The target is a type I restriction endonuclease from Helicobacter, possibly a single domain of it.

Target sequence: MNSLCEITSSKRIFYSEYVEYGIPFYRSKEIIEFSKGNNPQNELFIDENKYNDIANKFGVPQANDILLTSVGTLGIPYLVPKDKKFYFKDGNLTWFKNFKNITSLFLFYWFKSPQGKEKLDSIAIGSTQQALTIAALKAVNIHLPHTDIIRILNEQLNGIQNKIENNTKQIQNLQAMRDMLLKAIFA

Starting minibinder sequence: MTFEKMKEKLKEIYKKTGQNVTEEELDSQAPTFLSAVKEAGDDNDEEVLSNLDKYAEEYLKSQ

Here is the predicted structure of the unmutated complex.
Amino acid sequence: MNSLCEITSSKRIFYSEYVEYGIPFYRSKEIIEFSKGNNPQNELFIDENKYNDIANKFGVPQANDILLTSVGTLGIPYLVPKDKKFYFKDGNLTWFKNFKNITSLFLFYWFKSPQGKEKLDSIAIGSTQQALTIAALKAVNIHLPHTDIIRILNEQLNGIQNKIENNTKQIQNLQAMRDMLLKAIFA
Amino acid sequence: MTFEKMKEKLKEIYKKTGQNVTEEELDSQAPTFLSAVKEAGDDNDEEVLSNLDKYAEEYLKSQ
């Protein structure tokens, strides 16, 4: 996996750096809920100047990057959507970016596949709370299709992902409409 | 969509592109694609398979 993409972590944000309003700062619990298509209320924020400083010095999550839960409830991938400005907590989330010889969508669905899940389970370490280390993830070998096949498959995966994203937005809009109607009726 | 249907389609695409593939490679590659189809909640197997044929033909025309 090391030759396919960069595998890294976010920079640590200290408790004193959290602010009341600003750029969303996600923990693994928010990422798990996003991966289910939910939209949890976020509790943590960082200042926009801090975010911009991190972005300039180290980079921030970009569209089609992957965040993977790597401690506790591990092996849940999240595909970073377009136009989402956020940072995330170090330690429990692993960041995949700068894909080479693989597409992010192929890797994303490999993580969701039975083979991907079994592989991640096999490399997890720890007795009380299991973890996926960056070193272990880098050492994973994925049997990739030939380049021609990856390109053809990625077109279909893009179509599927667009359908999923549209359905998720429609469900969220219907839920918001339901909640507004219930509030108007019972207020 | 079944595992066997997906493997047969992938094998056909490999053949169209002039690439060789083993049964072991098909077994390792098909589950990734099946995971995407399952998550979409789409039960129209024929549409999924037809789109793959379309994308394969578009790719070959571009070469």

All structures here are predicted, and every verdict on binding is computed from them rather than measured.

## Leu52 and Tyr55

Would the binder variant p.Leu52Val/p.Tyr55Leu outperform its parent, the starting design? No, it is predicted to bind far worse. In the parent's third helix, both residues rest against target Gln156, and Tyr55 also meets target Glu155. The variant has no reliable placement, perhaps because smaller side chains cover this surface poorly.

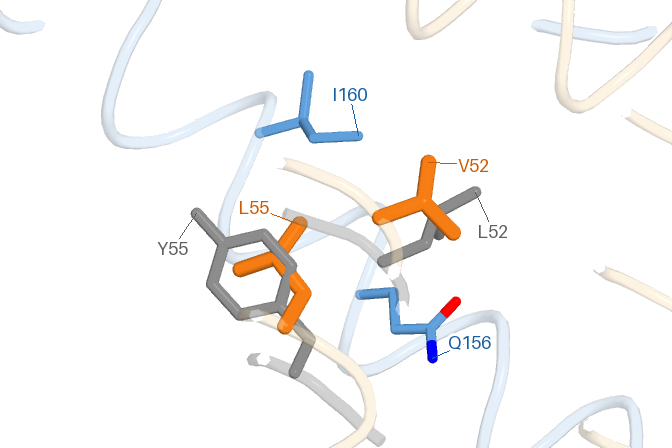
Mutations p.Leu52Val/p.Tyr55Leu near target Gln156 and Ile160, with the parent overlaid on the new pose, old side chains gray, new ones orange and target residues blue. In every panel, a dashed line is a polar contact in that particular model; only those that persist from model to model count as bonds in the text.

## Thr32 and Glu39

What does p.Thr32Leu/p.Glu39Tyr do to binding? It greatly weakens predicted binding. In the binder's second helix, Thr32 nestles among target Phe106, Tyr109 and Trp110, while Glu39 forms a salt bridge with target Lys112. No convincing complex emerges after the change, and either added bulk or lost charge could be responsible.

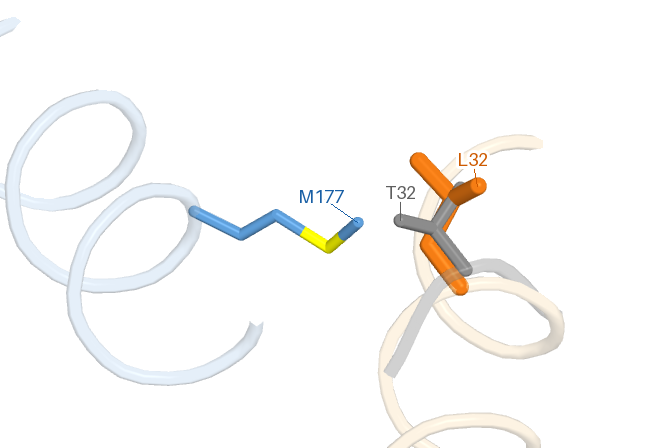
Mutation p.Thr32Leu near target Met177, with the parent overlaid.

## Ser35 and Val48

How does p.Ser35Phe/p.Val48Thr change affinity? It raises predicted affinity, and this variant becomes the parent. Binder Ser35 contacts only target Ser113, whereas phenylalanine reaches from the second helix to Tyr109, Lys112 and Pro114 as well. Binder residue 48, in the third helix, merely grazes target Gln156 either way.

Elsewhere, binder Tyr14 and Gln29 gain hydrogen bonds to the target backbone at His146 and Leu144 respectively, and binder Gln19 gains one to His146, although binder Ala36 and Ala40 give up some packing. The new ring plausibly drives the gain, but neither mutation is tested alone.

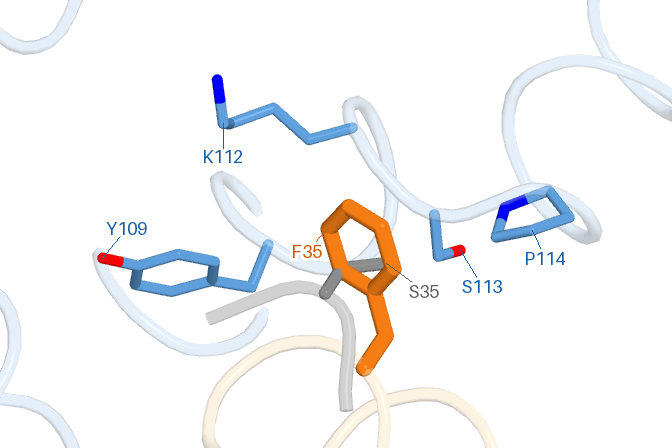
Mutation p.Ser35Phe with target Tyr109, Lys112, Ser113 and Pro114.

## Ala56

Is binding diminished by p.Ala56Gly? Yes, the predicted loss is large. Alanine in the binder's third helix sits against target Ile152, while glycine only brushes target Glu155 and Gln156. That helix finds new contacts, but binder Tyr14 and Gln29 lose their hydrogen bonds to the target backbone, suggesting that the methyl group helps seat the whole binder.

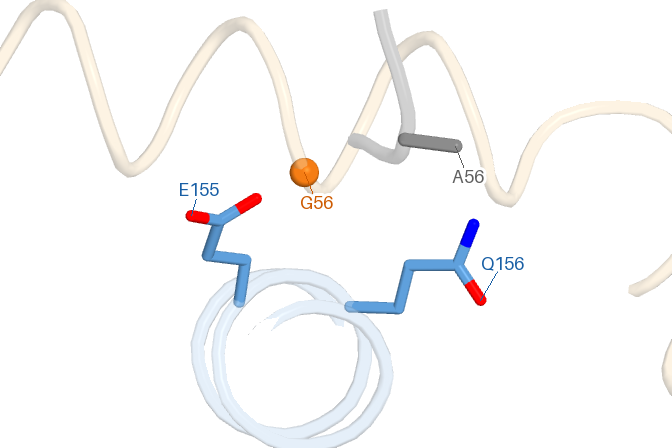
Mutation p.Ala56Gly near target Glu155 and Gln156, with the parent overlaid.

## Ala40

Could you tell whether p.Ala40Ser is likely to hurt the interaction? It is predicted to help, so serine joins the parent. Both side chains, late in the binder's second helix, lie against target Ile160, and the contacts do not explain the gain.

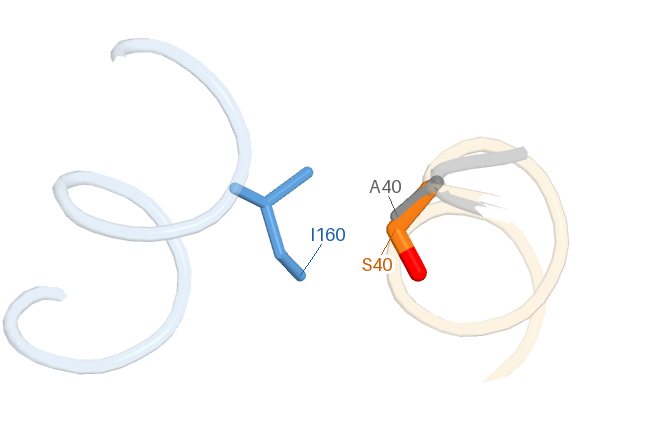
Mutation p.Ala40Ser beside target Ile160.

## Tyr14

Would p.Tyr14Arg outperform the parent? No, it is expected to fall far short. Tyrosine in the binder's first helix lies against target His146 and Ile149 and hydrogen-bonds to the His146 backbone. With arginine the binding mode is uncertain; a flexible, charged chain probably cannot replace that combination of ring and hydroxyl.

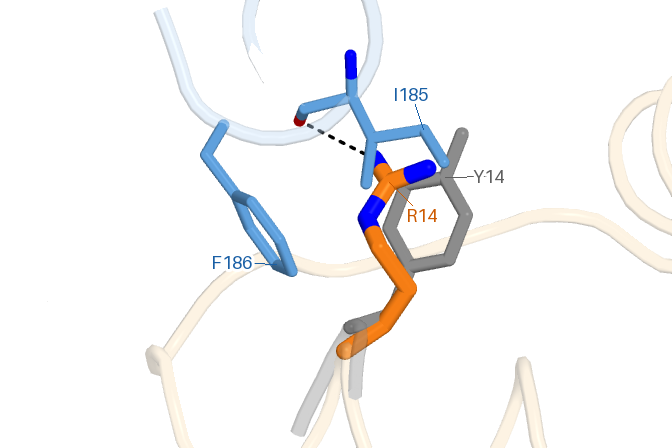
Mutation p.Tyr14Arg near target Ile185 and Phe186, with the parent overlaid.

## Glu39

What does p.Glu39Pro do to binding? It sharply weakens modelled binding, leaving no dependable pose. In this parent, Glu39 only skims target Tyr109, Lys112 and Ile164, so lost contacts explain little. More likely proline, which lacks a backbone amide hydrogen, disrupts the binder's second helix.

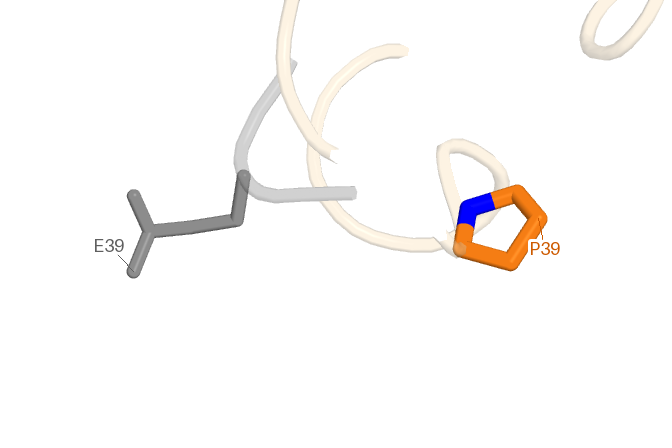
Mutation p.Glu39Pro with the parent overlaid and no target residue near enough to draw.

## Ala36 and Leu52

How does p.Ala36Ser/p.Leu52Met change affinity? It lowers computed affinity greatly. In the binder's second helix, Ser36 keeps alanine's contact with target Tyr109 and adds Ile160. In the third, Met52 keeps target Gln156 but loses Leu153. Binder Tyr14 and Gln29 also lose their hydrogen bonds to the target backbone. A hydroxyl on a greasy surface or a poorer methionine fit could each contribute.

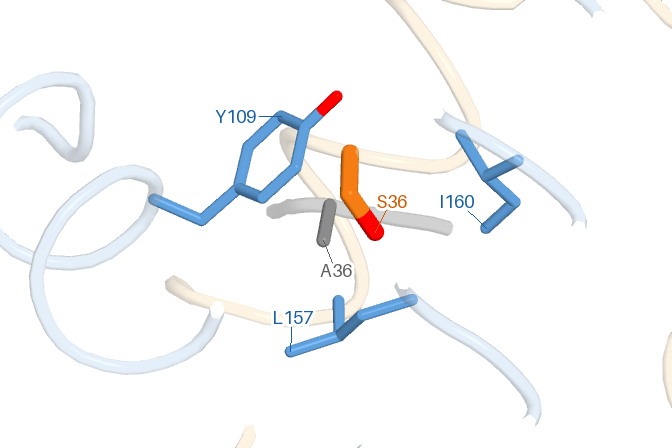
Mutation p.Ala36Ser with target Tyr109, Leu157 and Ile160.

## Phe35 and Tyr59

Is binding diminished by p.Phe35Asp/p.Tyr59Arg? Yes, severely in the prediction, which gives no trustworthy complex. Binder Phe35 covers the target patch around Tyr109 and Pro114. Tyr59, in the binder's third helix, hydrogen-bonds to target Asp148 and leans on Arg151 and Ile152. Trading both rings for charges probably sacrifices packing, though their shares cannot be separated.

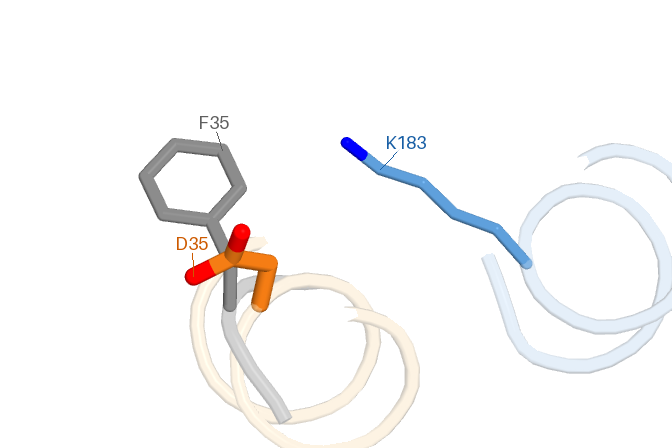
Mutation p.Phe35Asp near target Lys183, with the parent overlaid.

## Ile13

Would you expect p.Ile13Phe to hurt the interaction? It is predicted to hurt badly. Isoleucine in the binder's first helix meets target Ile152, while the variant cannot be placed with confidence. Both side chains are hydrophobic, so size or shape is the likely problem.

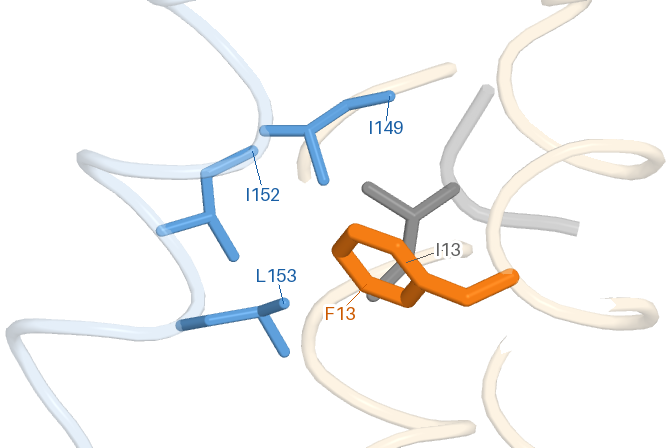
Mutation p.Ile13Phe with target Ile149, Ile152 and Leu153.

## Thr32 and Tyr55

Would p.Thr32Arg/p.Tyr55Ser bind better than the parent? No, it is modelled as much worse, with no settled pose. Arginine brings a long, charged chain where threonine meets the target's aromatic cluster, and serine removes the ring covering target Glu155 and Gln156. Either could account for the loss.

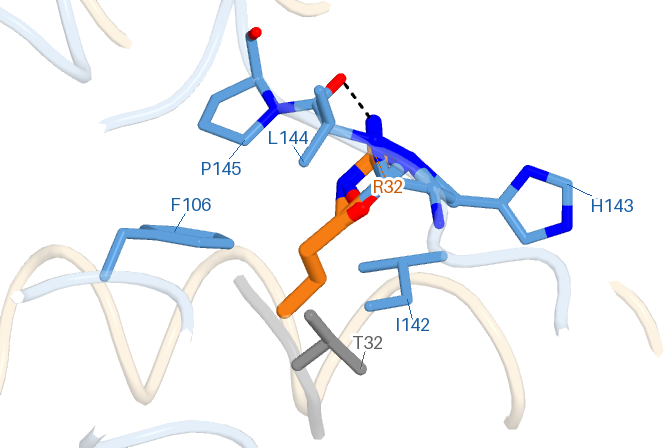
Mutation p.Thr32Arg near target Phe106, His143, Leu144 and Pro145, with the parent overlaid.

## Phe33

What does p.Phe33Tyr do to binding? It weakens predicted binding. Either ring reaches from the binder's second helix to target Leu153, Gln156 and Leu157, so the contacts alone give no reason. Burying a hydroxyl beside leucines may be the cost.

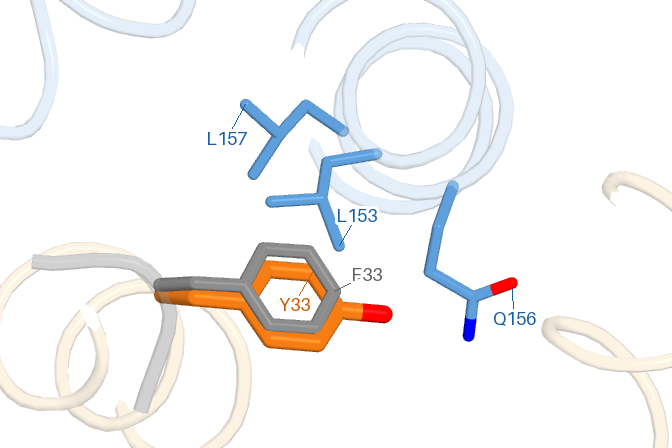
Mutation p.Phe33Tyr with target Leu153, Gln156 and Leu157.

## Phe33 and glycine

How does p.Phe33Gly change affinity? Predicted affinity drops steeply, and the pose becomes unreliable. Glycine offers no side chain to target Leu153, Gln156 and Leu157, and may also loosen the helix. Together with the tyrosine result, this suggests a site suited to a large, nonpolar residue.

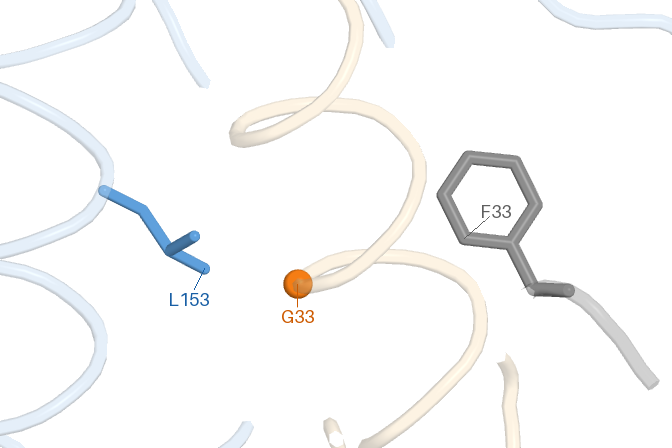
Mutation p.Phe33Gly near target Leu153, with the parent overlaid.

## Rings at 32 and 55

Is binding diminished by p.Thr32His/p.Tyr55Phe? Yes, computed binding is far weaker, with no clear docking arrangement. Binder residue 55 loses just a hydroxyl beside the polar target residues Glu155 and Gln156, while histidine may crowd the aromatic cluster that accommodates threonine. The pairing leaves the cause open.

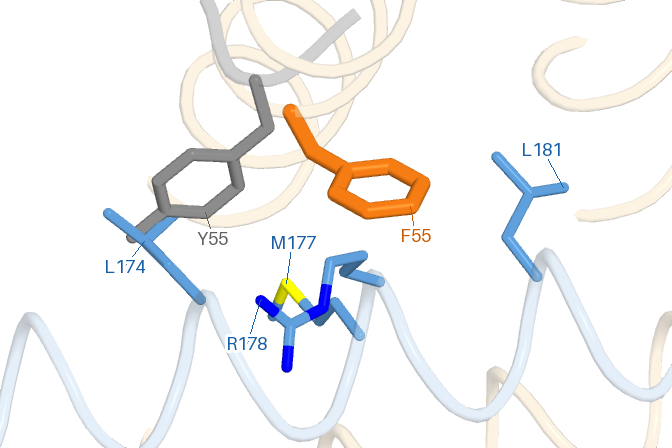
Mutation p.Tyr55Phe near target Leu174, Met177, Arg178 and Leu181, with the parent overlaid.

## Aliphatic residues at 32 and 55

Could you judge whether p.Thr32Leu/p.Tyr55Ala would hurt the interaction? It is expected to hurt a great deal. Leucine retains target Phe106 but loses Tyr109 and Trp110, and alanine retains target Glu155 but loses Gln156. Binder Tyr14 and Gln19 no longer hydrogen-bond to target His146. Compact threonine seems to fit the cluster better, though it is never changed alone.

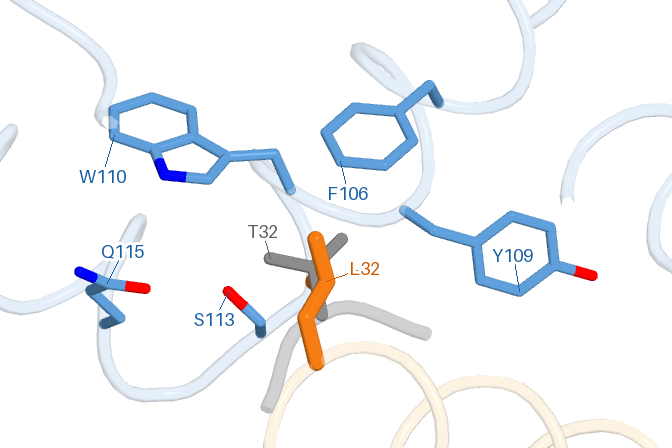
Mutation p.Thr32Leu with target Phe106, Tyr109, Trp110, Ser113 and Gln115.

## Gln29 and Glu39

Would p.Gln29Ile/p.Glu39Asp outperform the parent? No, it is predicted to underperform. In the binder's second helix, Ile29 still touches target Pro145, but its side chain cannot make glutamine's hydrogen bond to the target Leu144 backbone. Aspartate gains a salt bridge with target Lys112 and packing against Tyr109, which glutamate only skims. Meanwhile, binder Phe35 loses target Tyr109, and binder Tyr14 loses its hydrogen bond. The losses apparently outweigh the gains.

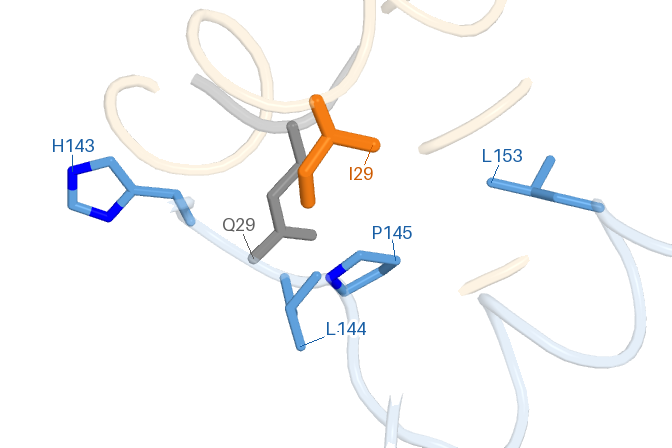
Mutation p.Gln29Ile with target His143, Leu144, Pro145 and Leu153.

## What the predictions favor

The best design carries p.Ser35Phe/p.Ala40Ser/p.Val48Thr. Its interface is confidently modelled, and it is predicted to bind far better than the start.

Final sequence: MTFEKMKEKLKEIYKKTGQNVTEEELDSQAPTFLFAVKESGDDNDEETLSNLDKYAEEYLKSQ

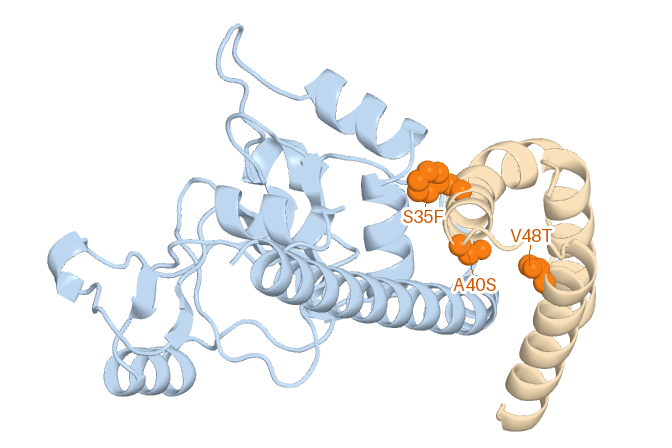
The final complex, with the target pale blue, the binder pale orange and the side chains of p.Ser35Phe/p.Ala40Ser/p.Val48Thr as orange spheres.

The predictions favor closely fitted side chains along the target's Ile149, Ile152, Leu153 and Leu157. Single mutations support the binder's branched Ile13, hydrogen-bonding aromatic Tyr14, nonpolar Phe33 and small Ala56 there, and serine over alanine at position 40, beside target Ile160.

Paired mutations argue less directly for compact Thr32 and aromatic Phe35 around target Tyr109, and for keeping binder Ala36, Leu52, Tyr55 and Tyr59. Hydrogen bonds from binder Tyr14, Gln19 and Gln29 to the target loop spanning Leu144 to His146 accompany the better designs, and Tyr14's bond disappears in several weaker ones.

The predictions disfavor glycine or proline in the binder's contacting helices, extra bulk at position 13 and probably 32, a hydroxyl on ring 33, and charged residues in place of interface aromatics.